The binder covers a mostly helical surface on an ArsC/Spx/MgsR family protein from an unclassified Enterococcus, where aromatic and aliphatic side chains lie among charged ones. All structures and binding effects described here are computed, and none has been checked by experiment.

Target sequence: MLTVYSSQNCTSSIKTKRWLEKNNVDFIEKSIAPQSMKSKDIKLLLRMIEDGPSELLNIYYKNIYCEFINHLNINELKFFLNDKPYVIQTPILVDEFRIVTGYNEFELLRFLPKRIERFDLASI

Starting nanobody: QVQLQESGGGLVQAGGSLRLSCAASGNIFNIDLMGWYRQAPGKEREFVAGIDGGLTSYADSVKGRFTISRDNAKNTVYLQMNSLKPEDTAVYYCAAPKPGSTKLYWGQGTQVTVSS

Predicted complex (target, then binder):
Amino acid sequence: MLTVYSSQNCTSSIKTKRWLEKNNVDFIEKSIAPQSMKSKDIKLLLRMIEDGPSELLNIYYKNIYCEFINHLNINELKFFLNDKPYVIQTPILVDEFRIVTGYNEFELLRFLPKRIERFDLASI
Amino acid sequence: QVQLQESGGGLVQAGGSLRLSCAASGNIFNIDLMGWYRQAPGKEREFVAGIDGGLTSYADSVKGRFTISRDNAKNTVYLQMNSLKPEDTAVYYCAAPKPGSTKLYWGQGTQVTVSS
């Protein structure tokens, strides 16, 4: 099941939700705001990223906080992100297979139902 | 503009201790994050420790030996370095975010030399 972490007044979050609705992709929405993230949210996101928590940051804060945040433990990370939710790149899209941050139409195609491409070849 | 001034470097034998200081001055509006980096000869600058509000973060190579702290009244960050090793030999730089930028302000550096 796809979960979309979004923030208030975020154009990219609005565009992403609109794109998902237009393409009939079901999702659960969770808000990113001060103190909004639970331990289970942090654990889910950490499981899906490959290069550390700095992947969750928007580009402006990523360059500043990269080394600092990547050396925090999980409880410290939870505190940091809940204290400074504005550093997070929203939206965050996560399901059981992948994570995507920000609005990117090419990456969003990965959440569409898988097609049988050999079916197209057989239909010639 | 922010100016950063490091002090406290020197020569110390392995197993010894040093305390570095970094005083920040100038236009330091809401600079929460401050940190220490180091650069050994022929190597790239690497992260050592950072402090942001009540949170501290350490590179694995110094965890348990180094302690970063801050005196907000003096706008000064400290690095207490214990159980020093020859591989800790480097120029230590203080760093802080440049407001409105993706870049850091840097101090001039202070030399730490650990002899065996």

Numbering runs sequentially along each chain, without an antibody scheme. In the binder's CDR1, L33 rests on target I64, Y65 and F68, and D32 forms a salt bridge with target K84. In CDR2, D52 lies against target Y65 and F68, L55 covers target E76, F79 and F80, and S57 hydrogen-bonds to the backbone of target F68. Framework F47 meets target E67, F68 and H71, while CDR3 reaches target Y60, N63 and I64. Each candidate is made from the baseline, the best design so far, and all changes are in the binder.

The first candidate, D52->Y, is a far poorer predicted binder. The aspartate's hydrogen bond to target Y65 goes, and the tyrosine reaches across target F68, F80 and K84 to bond with D83. The binder's Y58 also gains a backbone hydrogen bond to target H71. These contacts do not account for so large a setback.

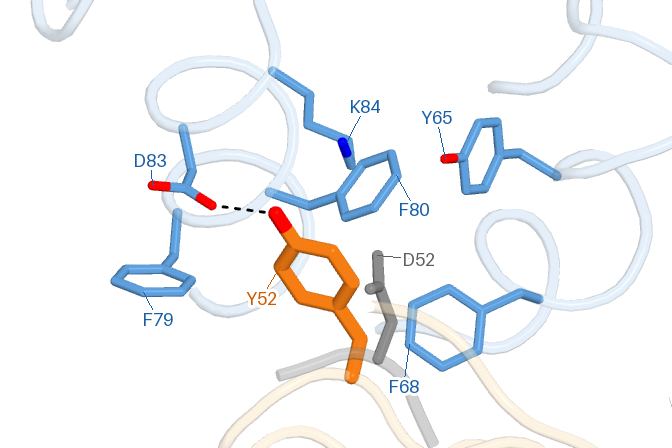
D52->Y is shown with the old side chain gray, the new one orange, and target Y65, F68, F79, F80, D83 and K84 blue. These views use one predicted model apiece and draw its polar contacts as dashes; the description keeps to bonds found in a majority of the models.

L33->Y, in CDR1, is expected to help and becomes the baseline. The ring meets the same target residues as the leucine, I64, Y65 and F68, and the bond from binder Y58 to target H71 appears here too. A broad aromatic face plausibly fits this ring-rich patch better.

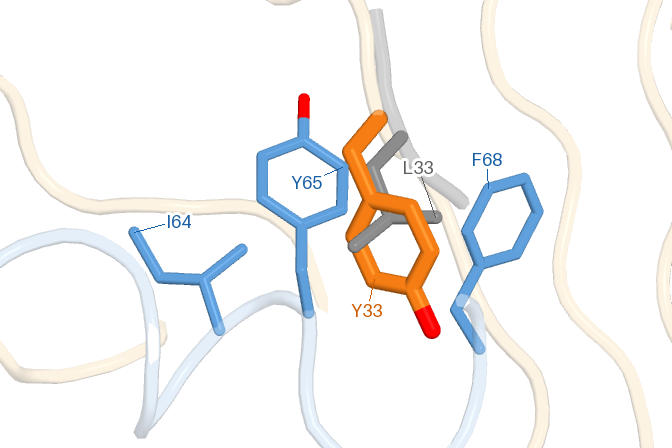
L33->Y is shown against target I64, Y65 and F68.

N30->G/D52->Y/L55->I/L104->F comes out behind in the prediction. In this baseline, binder D52 has a salt bridge to target K84 as well as its bond to Y65, and tyrosine trades both for a bond to target D83 and wider packing. Binder I55 leaves target F80 for F68 and L72, and binder Y33 loses target I64. Position 30 makes no lasting contact, and 104, in CDR3, stays on target I64. No single change can be blamed.

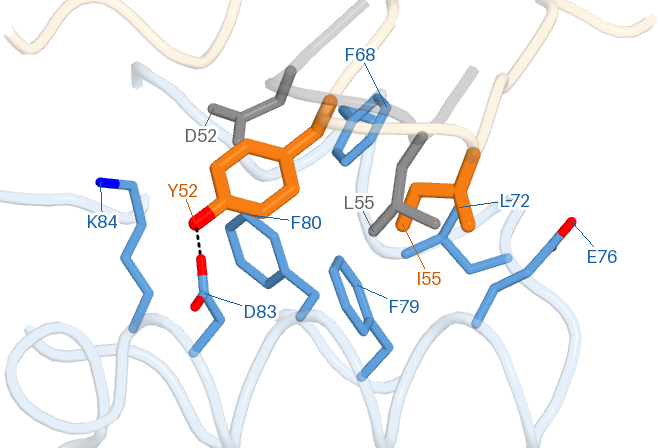
D52->Y and L55->I are shown among target F68, L72, F79, F80, D83 and K84.

K103->S leaves the prediction about level and is not kept. Neither side chain at this CDR3 position holds a contact with the target.

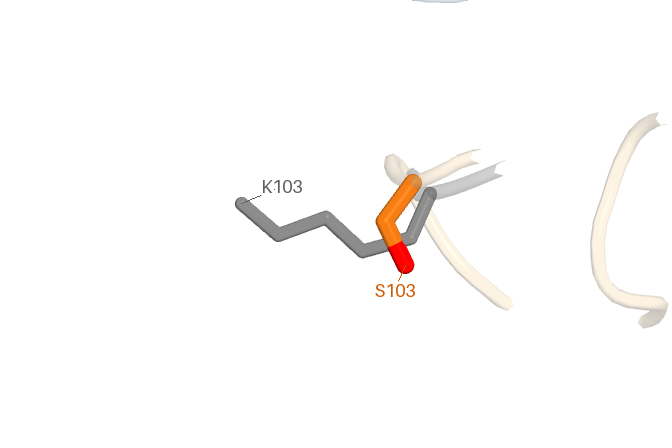
K103->S is shown with no target residue near enough to draw.

D52->Y/L55->I/K103->S/L104->F is disfavored by the calculation. Again the tyrosine exchanges polar links to target Y65 and K84 for one to D83, the isoleucine misses target F80, and binder Y33 comes off target I64. The two CDR3 changes bring no new partners.

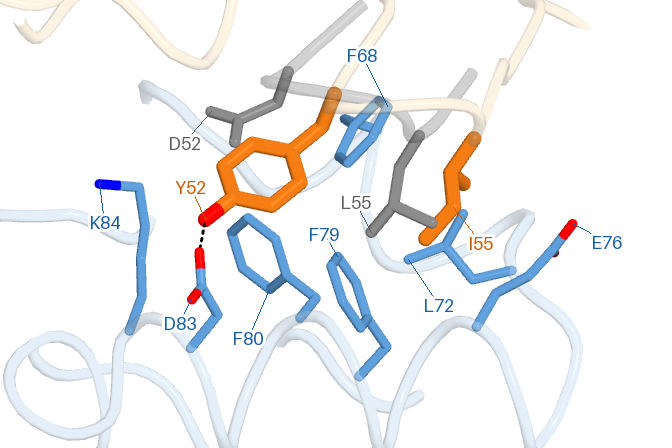
D52->Y and L55->I are shown beside target F68, E76, F79, F80, D83 and K84.

D52->Y/G53->S/S57->G/L104->F is expected to hurt. The tyrosine makes the same exchange, binder S53 gains contact with target F79, and F104 stays on target I64, which binder Y33 again loses. Glycine at 57 gives up the hydrogen bond to the target F68 backbone and only grazes F68 and H71, though its share of the cost is unknown.

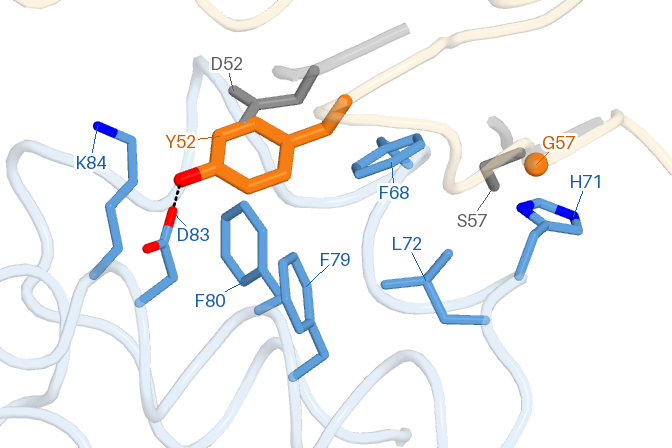
D52->Y and S57->G are shown with target F68, H71, F79, F80, D83 and K84.

D52->L is a poorer predicted binder. Leucine lies against target Y65, F68, F80 and K84 but can form neither the hydrogen bond nor the salt bridge. Binder Y33 and L104 also lose target I64, and binder Y58 loses its bond to target H71. Nonpolar contact alone seems not to repay those losses.

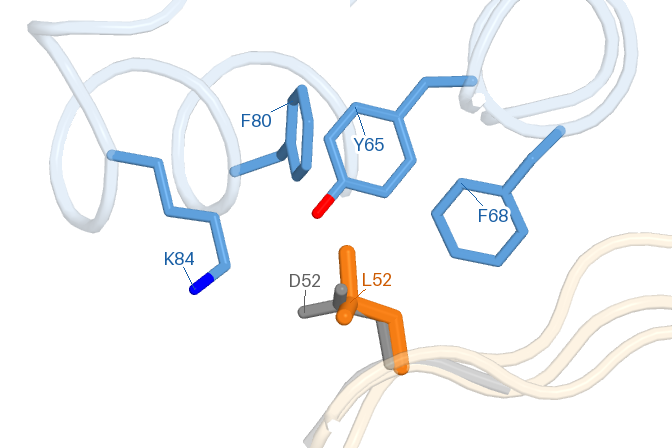
D52->L is shown with target Y65, F68, F80 and K84.

G100->Y, in CDR3, makes no appreciable difference to the prediction, so the baseline stands. The glycine has no stable partner, and the much larger tyrosine only brushes target Y60.

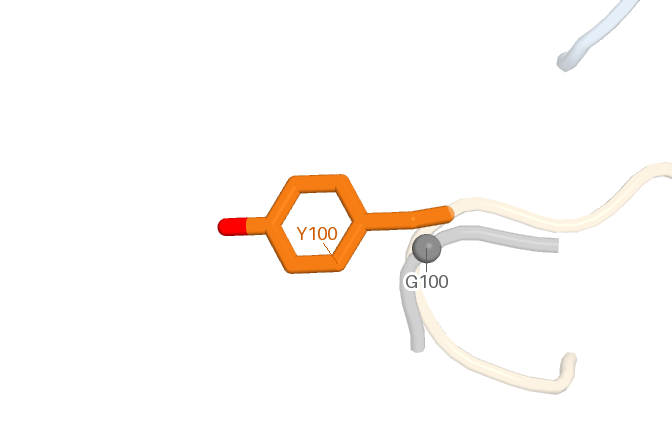
G100->Y is shown with no target residue within drawing range.

S57->A comes out about even in the prediction and is not adopted. Alanine loses the hydrogen bond to the target F68 backbone but sits against F68 and H71, while binder Y58 loses its bond to target H71. The serine hydroxyl therefore looks dispensable.

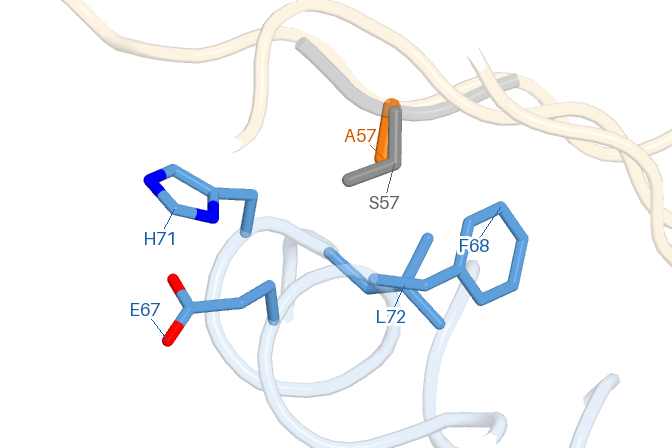
S57->A is shown beside target E67, F68, H71 and L72.

Y33->F/T56->K/A59->L/P97->T is neither favored nor disfavored by the calculation. Phenylalanine keeps target I64, Y65 and F68, suggesting that the ring matters more than the hydroxyl at 33. Binder positions 56 and 59 remain peripheral, and 97 stays on target I64. CDR3 gains target Y61 and loses N63. None of these changes is kept.

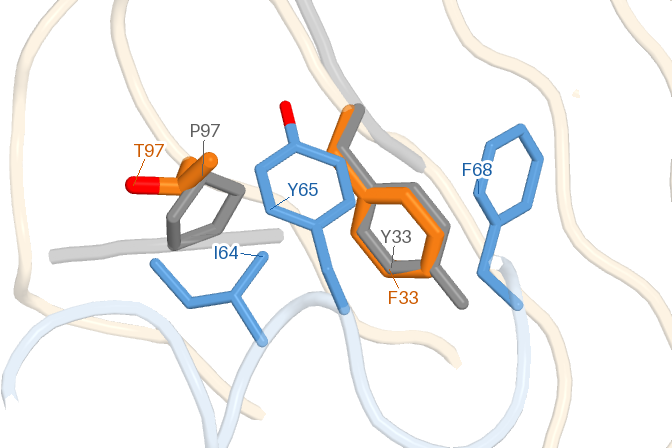
Y33->F and P97->T are shown against target I64, Y65 and F68.

L55->E is expected to hurt badly. The leucine covers target E76, F79 and F80, whereas the variant cannot be placed reliably on the target, so its contacts are unknown. A likely reason is the cost of burying a carboxylate against phenylalanines and beside another acid.

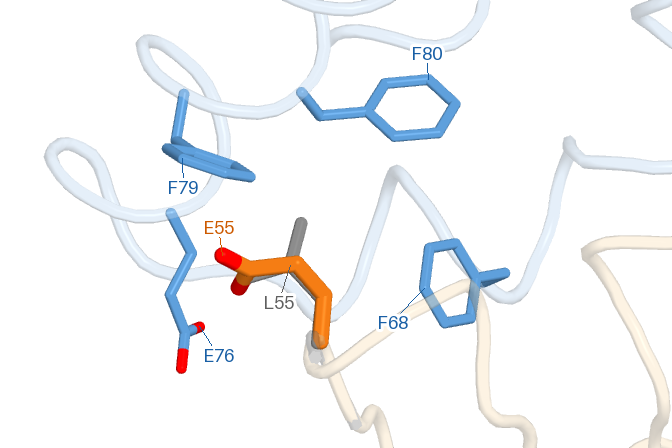
L55->E, laid onto the earlier design's pose, is shown with target F68, E76, F79 and F80.

With G53->S, predicted binding is essentially unchanged, and the baseline stays. Serine adds a hydrogen bond to target K84 where glycine has no partner, while binder T102 slips off target N63. The new bond may do little more than replace one to water.

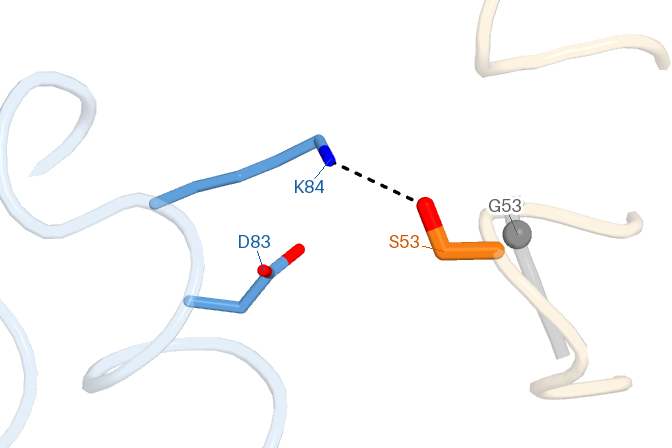
G53->S is shown near target D83 and K84.

D52->Y/P97->A/G100->Y/K103->S comes out ahead in the prediction, and all four changes enter the baseline. Binder Y52 again gives up the aspartate's polar links, spreads over target F68, F79, F80 and K84, and bonds to D83. What differs is CDR3. A97 touches target I64 more lightly than proline did, S103 skims the same residue, and Y100 now lies on target Y86, with backbone hydrogen bonds to target Y61 and Y86. Binder T102 trades target N63 for Y61, while binder Y33 and F47 lose target I64 and H71, respectively.

Taken singly, D52->Y was strongly disfavored on the starting design, and G100->Y and K103->S were neutral. Removing the proline may let the loop settle differently, but P97->A is never isolated, so the credit belongs to the combination.

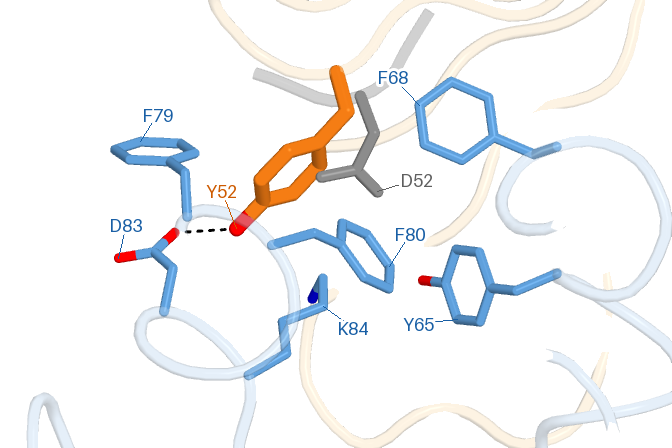
D52->Y is shown among target Y65, F68, F79, F80, D83 and K84.

Y33->D/L55->F/A97->L/S101->A falls far behind in the prediction. Aspartate at 33 bonds to target Y65 and pairs with K84, but the ring's packing against target Y65 and F68 is gone. Binder F55 loses target L72 and F80, and binder Y52 no longer rests against target D83. L97 sits more firmly on target I64 and Y65, and A101 gains a backbone hydrogen bond to target Y61. Lost hydrophobic contact probably outweighs these gains, though the changes cannot be separated.

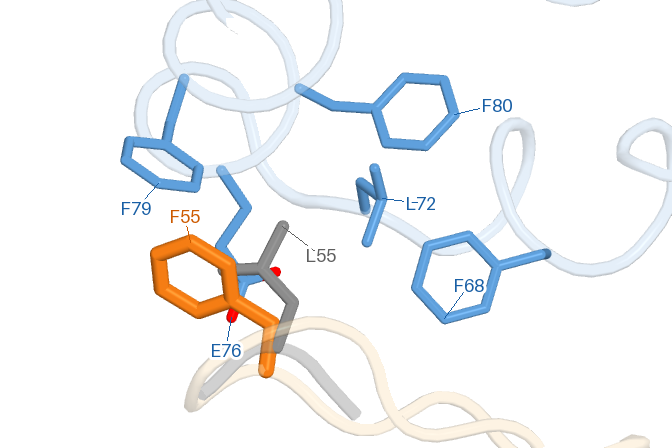
L55->F is shown with target F68, L72, E76, F79 and F80.

N30->G/L55->I/S57->A/P99->K is about as good a predicted binder as the baseline, which it does not replace. Isoleucine keeps target E76 and F79 but loses L72 and F80, and alanine again swaps a hydrogen bond for contact with target H71. Binder position 30 still has no partner, and 99 only skirts target K84 and Y86.

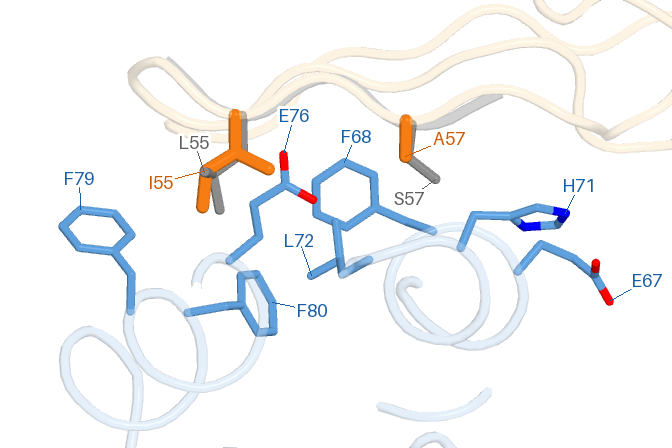
L55->I and S57->A are shown beside target F68, H71, L72, E76, F79 and F80.

T56->I is expected to be neutral and is not kept. Either side chain at this CDR2 position makes only glancing contact with target F68 and L72, so there is probably little extra surface to bury.

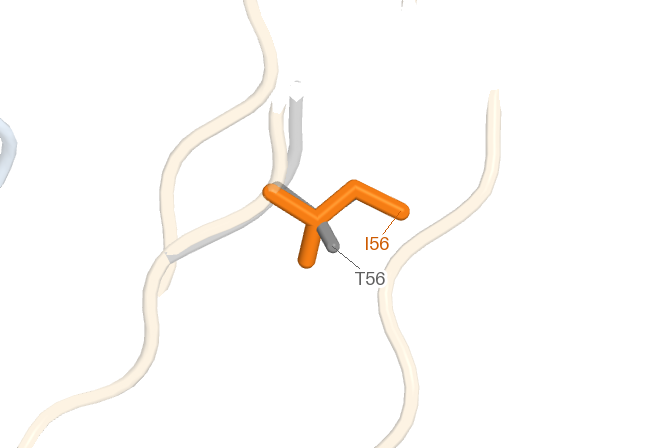
T56->I is shown without target residues, none being close enough to draw.

The best design overall carries L33->Y/D52->Y/P97->A/G100->Y/K103->S. It is a far better predicted binder than the start, and its interface is modelled with confidence.

Final sequence: QVQLQESGGGLVQAGGSLRLSCAASGNIFNIDYMGWYRQAPGKEREFVAGIYGGLTSYADSVKGRFTISRDNAKNTVYLQMNSLKPEDTAVYYCAAAKPYSTSLYWGQGTQVTVSS

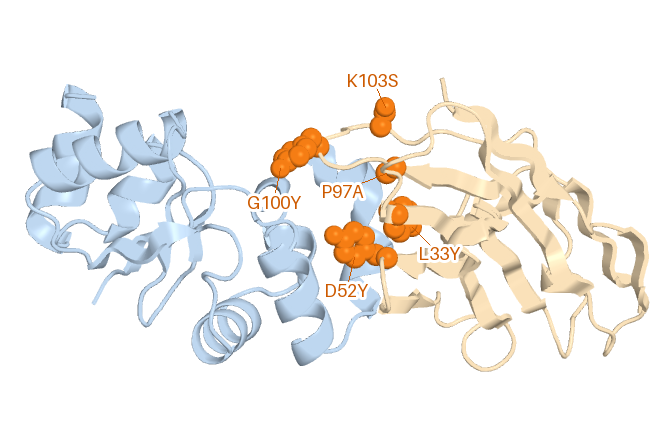
The whole final complex is shown with the target pale blue, the binder pale orange, and side chains that differ from the start as orange spheres.

For this target, the predictions favor covering the aromatic surface around Y65, F68, F79 and F80 with rings and nonpolar side chains. On the binder, that means an aromatic residue at 33 and leucine at 55, with isoleucine tolerated there in one combination. Position 52 seems to suit a side chain that both packs and makes a polar link. Aspartate is preferred in the earlier designs, and tyrosine comes out ahead only alongside A97, Y100 and S103, with CDR3 reaching target Y61 and Y86. Around this core, binder D32 pairs with target K84, F47 and a small residue at 57 lie on target F68, T102 meets target Y60 and Y61, and L104 covers target I64.

The calculation argues against an acid at binder position 55, leucine at 52 and, less certainly, an acid in place of the ring at 33. Lone changes at peripheral binder positions such as 53, 56 and 103 are expected to do little, even when they add a hydrogen bond.